# Fitting a Helical Minibinder to a PadR Family Regulator

A surface that mixes hydrophobic patches with charged side chains poses a double problem: a binder must cover the patches closely while leaving the charges paired or exposed to water. The target here, a PadR family transcriptional regulator from Actinomycetospora, presented such a surface to two helices of a 90-residue minibinder. All structures and outcomes below are computed predictions, untested by experiment.

Target sequence: MAPGRGAILLTMTTTASRRATGSRARIRDRGQVDAIVLAALADGPLRQDEIADVLRSQVGDALDLPFSRIVPTLHRLQRNRLVSRPSQDPRRYRLTDTGTRSLAARRRAADAFAASLHHLADGGGR

Starting binder sequence: GAEGMTEEEKERERERLYKLRAGATVLILVFAKFAAELIADYEKKKAAGAPNMKKIKKDFQKTLRAYIKIVEKLSAVKKEVTRQLEELAQ

Each design introduced one or two substitutions into the parent, meaning the best binder so far. Only an improvement replaced the parent.

## The edge of helix 2

The Q61N variant was predicted to bind about as well as the parent. Binder Gln61 had only grazed the target segment from Leu120 to Gly124, and the shorter asparagine made no lasting contact. The side chain apparently contributed little, and the starting design remained the parent.

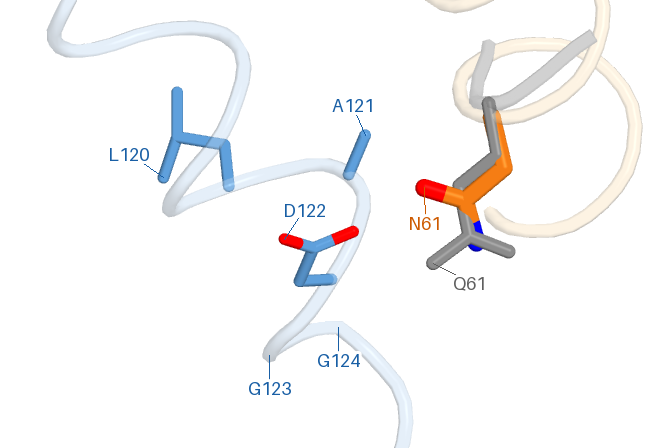
Q61N beside target Leu120 to Gly124, with the old side chain in gray, the new one in orange and target residues in blue. In every panel, a dashed line is a polar contact in that particular model; the text follows the consensus of the predictions, so the two can differ.

## The binding face of helix 1

The next design, T25W, was a large regression in predicted binding. Binder Thr25 had rested against target Ala39 and Arg107, whereas the variant could not be placed reliably on the target. The indole ring was probably too large for a space that had held threonine.

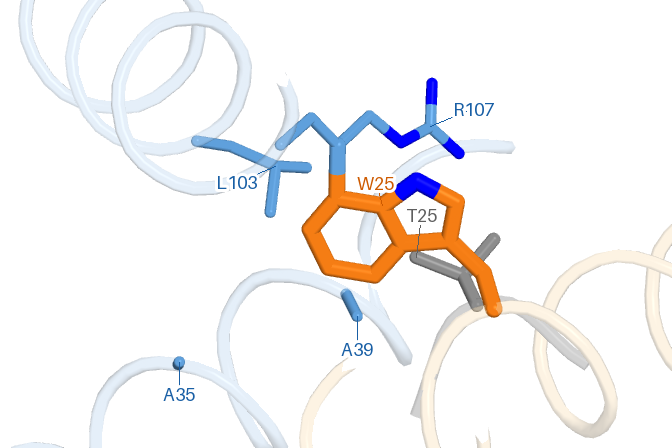
T25W near target Ala35, Ala39, Leu103 and Arg107.

For L27I, the computed verdict on binding was strongly unfavorable. Binder Leu27 had lain against target Val59 and Leu63, and no dependable binding arrangement emerged with isoleucine. The two side chains match in size, but isoleucine branches nearer the backbone, which suggested that shape mattered here as well as hydrophobicity.

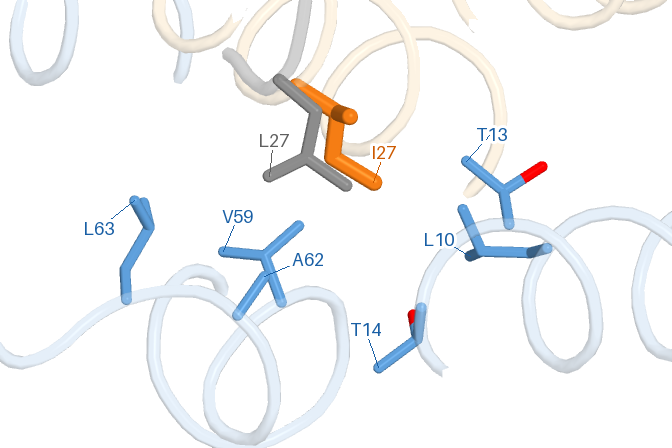
L27I among target Leu10, Thr13, Val59 and Leu63.

V30R produced far weaker predicted binding than the parent. Binder Val30 had occupied a hydrophobic cluster of target Ile27, Ile36 and Leu63. The variant's placement was uncertain, but forcing a long, charged side chain among those residues would probably cause crowding and strip the charge of its water.

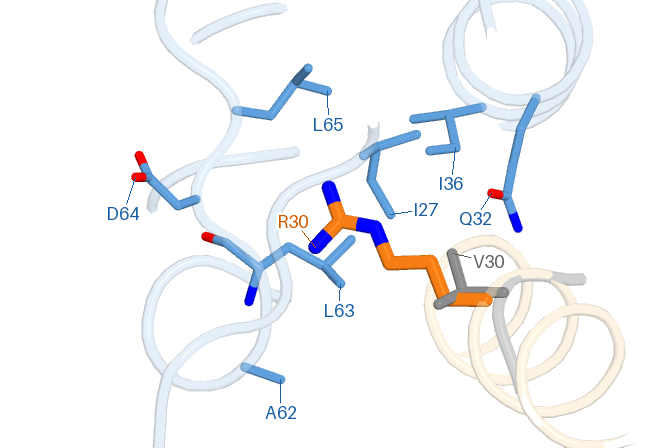
V30R, overlaid on the parent's pose, near target Ile27, Gln32, Ile36 and Leu63.

When the binder was modified by K19V, its predicted affinity fell sharply. Binder Lys19 had stretched along target Val54 and Gln58, a reminder that lysine offers a hydrocarbon stem as well as a charge. The variant gave no trustworthy complex. Valine's shorter reach and lower helix propensity were both plausible causes.

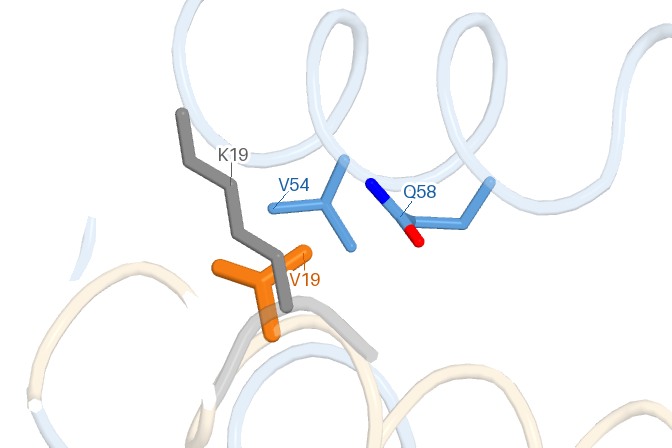
K19V, overlaid on the parent's pose, beside target Val54 and Gln58.

The design combining V30Y and A36W was predicted to be a much weaker binder than the parent. Binder Val30 had fitted its hydrophobic cluster and binder Ala36 had met target Phe113, but with aromatic rings at both positions no convincing fit remained. Either ring could have crowded the interface. None of these helix 1 substitutions was kept.

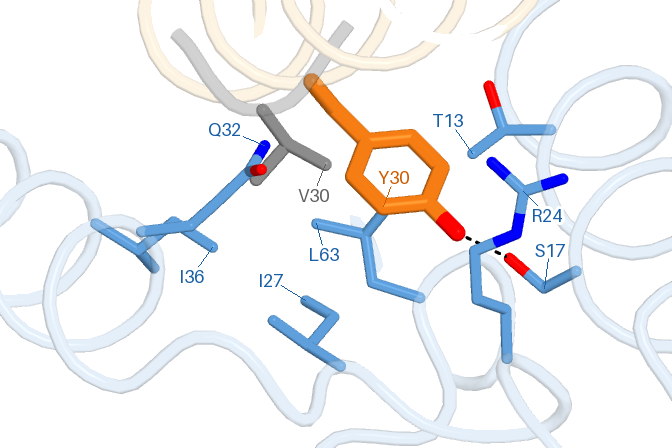
V30Y near target Ser17, Ile27, Ile36 and Leu63.

## The flanks of the two helices

R65E brought essentially no change in predicted binding. Binder Arg65 had touched target Ala121 and hydrogen-bonded to its backbone. Glutamate, which cannot donate such a bond, made no persistent contact, while binder Ala35 gained one with target Phe113. The hydrogen bond was perhaps worth little or was compensated elsewhere, and the parent was retained.

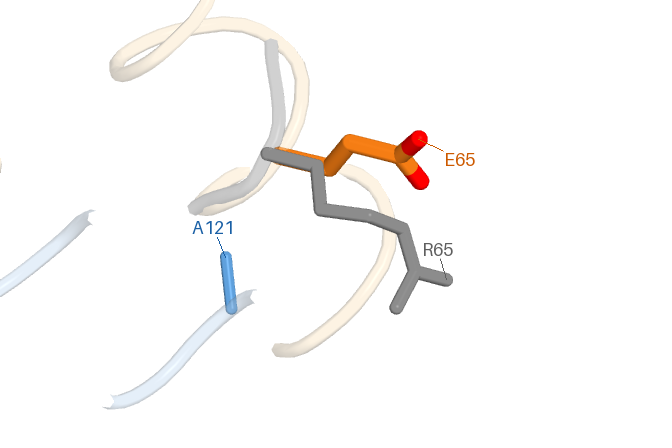
R65E beside target Ala121.

For K19L together with K73F, the computed verdict was unfavorable. Binder Leu19 preserved the contacts with target Val54 and Gln58. Binder Phe73 reached target Leu9, where lysine had only brushed target Thr13. These contacts did not explain the decline, and neither substitution could be blamed alone.

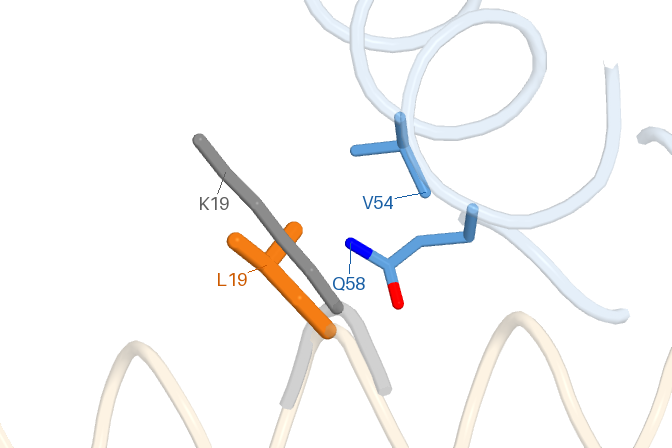
K19L beside target Val54 and Gln58.

G23A with F31Y produced weaker predicted binding. Binder Ala23 pressed against target Gln58, which glycine had scarcely reached, and the hydroxyl of binder Tyr31 added a hydrogen bond to the existing contact with target Ser17. Helix 1 also gained contacts around target Ala39 and Ala40. However, binder Lys19, Leu27 and Val30 lost touch with target Gln58, Leu63 and Ile27, respectively. The added atoms may have nudged the helix, trading established packing for local gains.

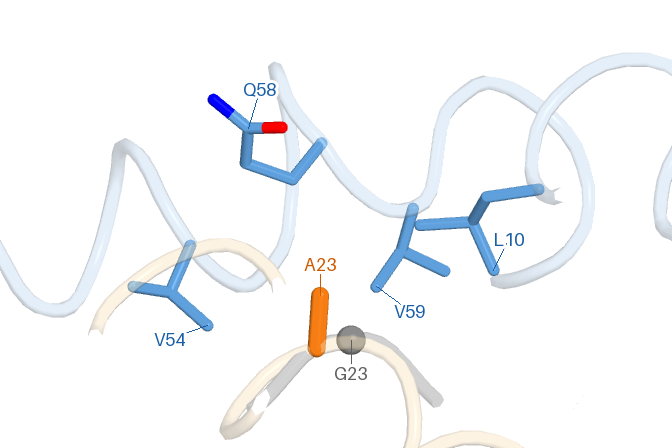
G23A near target Leu10, Val54, Gln58 and Val59.

With K33H, the binder's modelled affinity dropped steeply. Binder Lys33 had formed a salt bridge with target Asp29 while lying against target Gln32. Histidine, shorter and mostly uncharged, kept only the latter contact. Binder Val26 and Ala35 gained contacts, but the same helix 1 packing was lost as in the preceding design. The decline could therefore have reflected that wider rearrangement as much as the missing salt bridge.

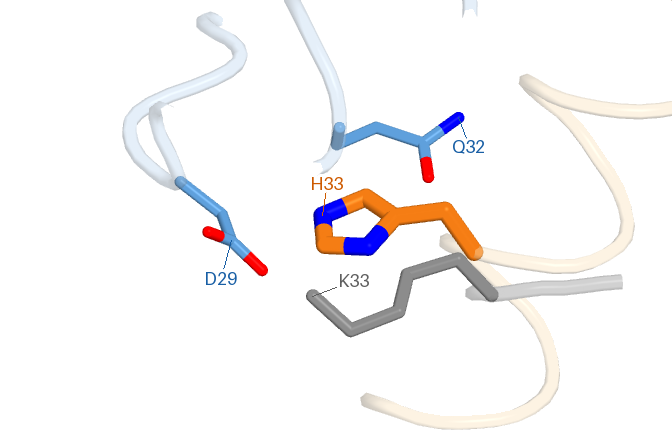
K33H beside target Asp29 and Gln32.

## Hydrophobic patches along both helices

As a variant of the parent, L64R was predicted to be a weaker binder. Binder Leu64 had covered target Leu120 and Ala121, whereas arginine reached only the alanine. Other contacts also lapsed, including the hydrogen bond from binder Glu72 to target His118. A charged group seemed a poor match for this nonpolar patch, and the starting design was still the parent.

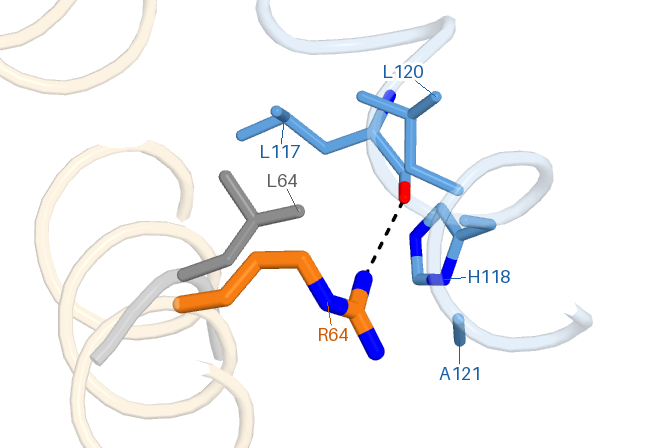
L64R near target Leu117, His118, Leu120 and Ala121.

The next design, A22V, was a large improvement in predicted binding. Binder Ala22 had fallen just short of target Ala39, Ala40 and Val54, and valine made firm contact with the latter two. Its extra methyl groups probably filled a small hydrophobic gap. The salt bridge from binder Lys33 to target Asp29 disappeared, suggesting that this pair was not essential. The A22V design became the parent.

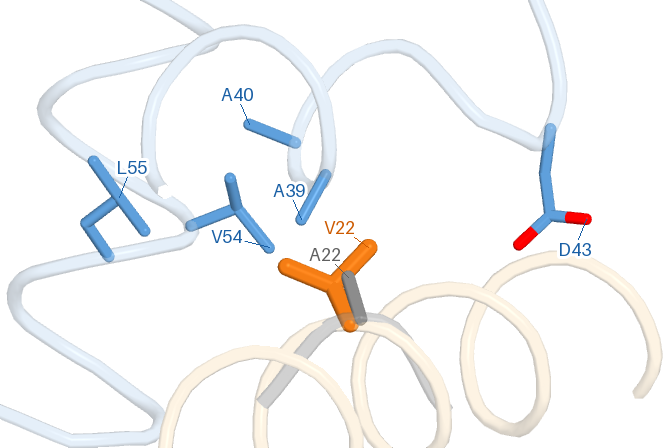
A22V among target Ala39, Ala40, Asp43, Val54 and Leu55.

For L29P with K57R, the computed verdict against this parent was strongly unfavorable. Binder Leu29 had nestled among target Ala35, Arg106 and Arg107. With proline, the binder sat differently, and that position met target Arg107 and Ala110. Binder position 57 merely lost a faint contact with target Gly124. Because proline cannot donate a helical backbone hydrogen bond, it was the likelier cause, although it was not tried alone.

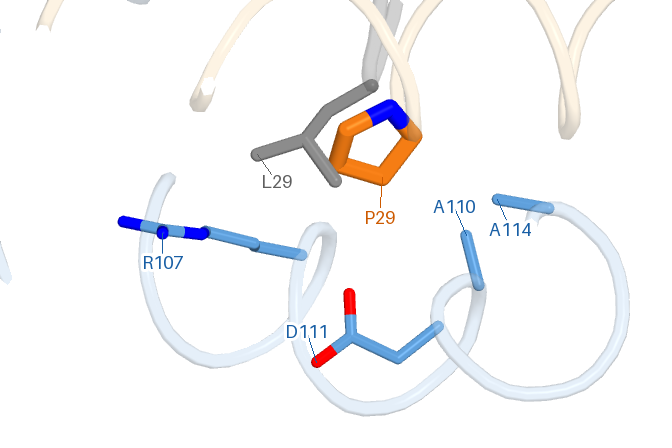
L29P, with the parent overlaid on the new pose, near target Arg107, Ala110, Asp111 and Ala114.

V30I with Q61K produced weaker predicted binding. Binder Ile30 kept valine's contacts with target Ile27, Ile36 and Leu63, while binder Lys61 lost even glutamine's glancing contacts. The salt bridge to target Asp29 returned, among other gains, but binder Ile39 parted from target Leu120. Target Ala121 also lost its contact with binder Leu64 and its hydrogen bond from binder Arg65. Either substitution might have unsettled that end of the interface.

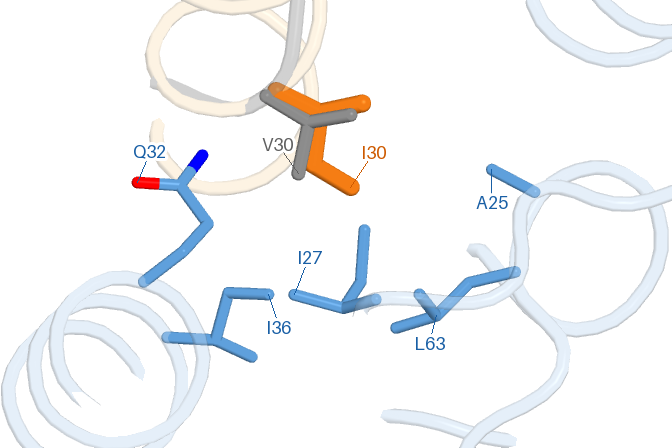
V30I among target Ala25, Ile27, Gln32, Ile36 and Leu63.

## The surface around target Arg107

When L29F and L64E were introduced together, predicted affinity fell sharply. The binder's two leucines had served separate patches, one around target Ala35 and Arg107 and the other at target Leu120 and Ala121. The variant had no well-defined position on the target. A rigid ring may have crowded the first patch, and a charge may have been unwelcome at the second, as with L64R. The A22V design remained the parent.

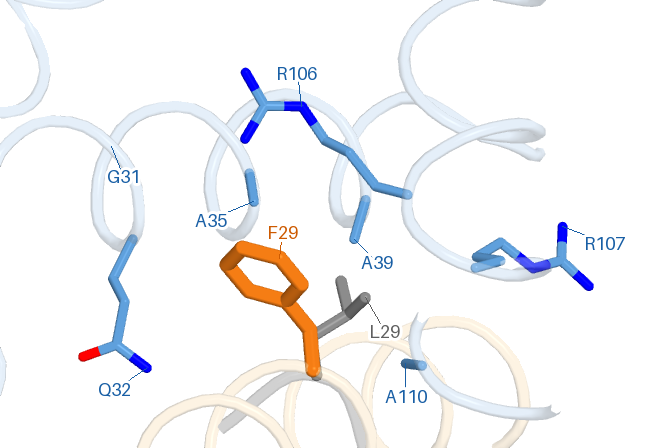
L29F, overlaid on the parent's pose, near target Ala35, Arg106, Arg107 and Ala110.

The design carrying L74S and K78F was predicted to be a stronger binder than the parent. Binder Lys78 had held a positive charge close to target Arg107, and phenylalanine instead lay against that arginine. Binder Ser74 gave up most of leucine's contact with target Thr13, which binder Leu27 now reached. Among other shifts, binder Ile28 gained contact with target Arg107 as binder Thr25 lost it.

An aromatic ring can pair with either the stem or the charged group of arginine, so exchanging repulsion for packing was a plausible explanation, though neither substitution was isolated. Both were carried into the new parent.

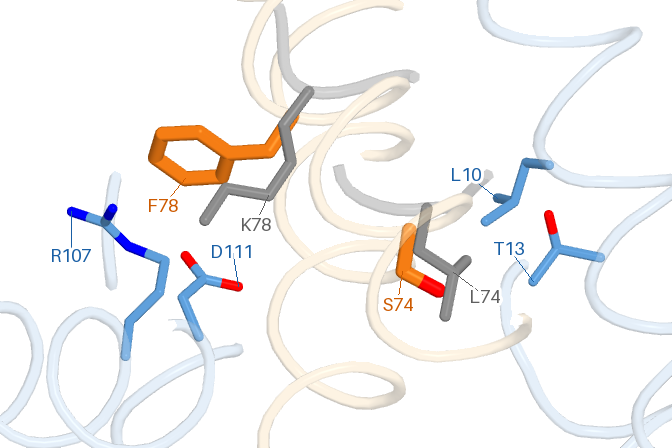
K78F and L74S near target Leu10, Thr13, Arg107 and Asp111.

The combination of V26N and I28H was a regression from that parent in predicted binding. Binder Val26 had bridged target Ile36 and Val59, whereas asparagine touched only Ile36. Binder His28 met target Ala110 instead of Arg107, and the losses elsewhere included a hydrogen bond from binder Ser75 to target Asp111. Polar groups probably suited these packing positions less well, though their separate effects were unknown. Neither was kept.

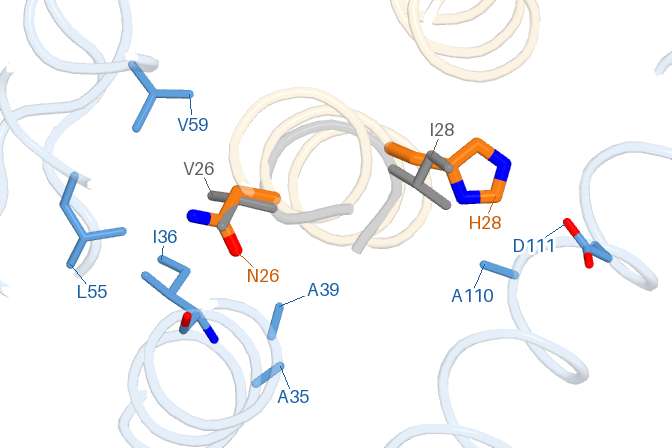
V26N and I28H near target Ile36, Val59, Ala110 and Asp111.

## The whole interface

The best design overall carried A22V, L74S and K78F. It was predicted to bind far better than the starting design, with a confidently modelled interface.

Final binder sequence: GAEGMTEEEKERERERLYKLRVGATVLILVFAKFAAELIADYEKKKAAGAPNMKKIKKDFQKTLRAYIKIVEKSSAVFKEVTRQLEELAQ

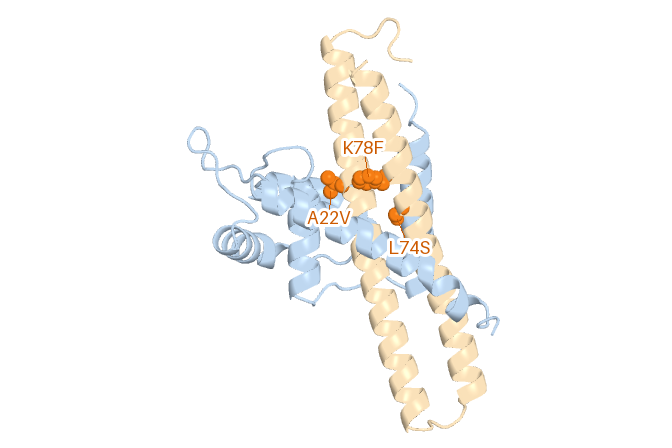
The final complex, with the target in pale blue, the binder in pale orange and the side chains changed by A22V, L74S and K78F as orange spheres.

The predictions favored a closely fitted, mostly aliphatic face on binder helix 1. Valine at position 22 filled the space by target Ala39, Ala40 and Val54. Binder Val26, Leu27 and Val30 covered the patch formed by target Ile27, Ile36, Val59 and Leu63, while a compact threonine at 25 and leucine at 29 suited target Ala39 and Ala35. At binder positions 19 and 33, the long lysine side chains were preferred to the alternatives tried.

On helix 2, the predictions favored leucine at 64 against target Leu120 and Ala121, and phenylalanine at 78 against target Arg107, accompanied by serine at 74. Binder positions 61 and 65 each tolerated a different polar residue.

The changes to avoid, some seen only in pairs, were bulky rings at binder positions 25, 29, 30 and 36, charges at 30 and 64, polar groups at 26 and 28, altered branching at 27, and proline within helix 1. In these models, the target was best served by filling a small gap and keeping positive charge away from its Arg107, while preserving the hydrophobic packing already in place.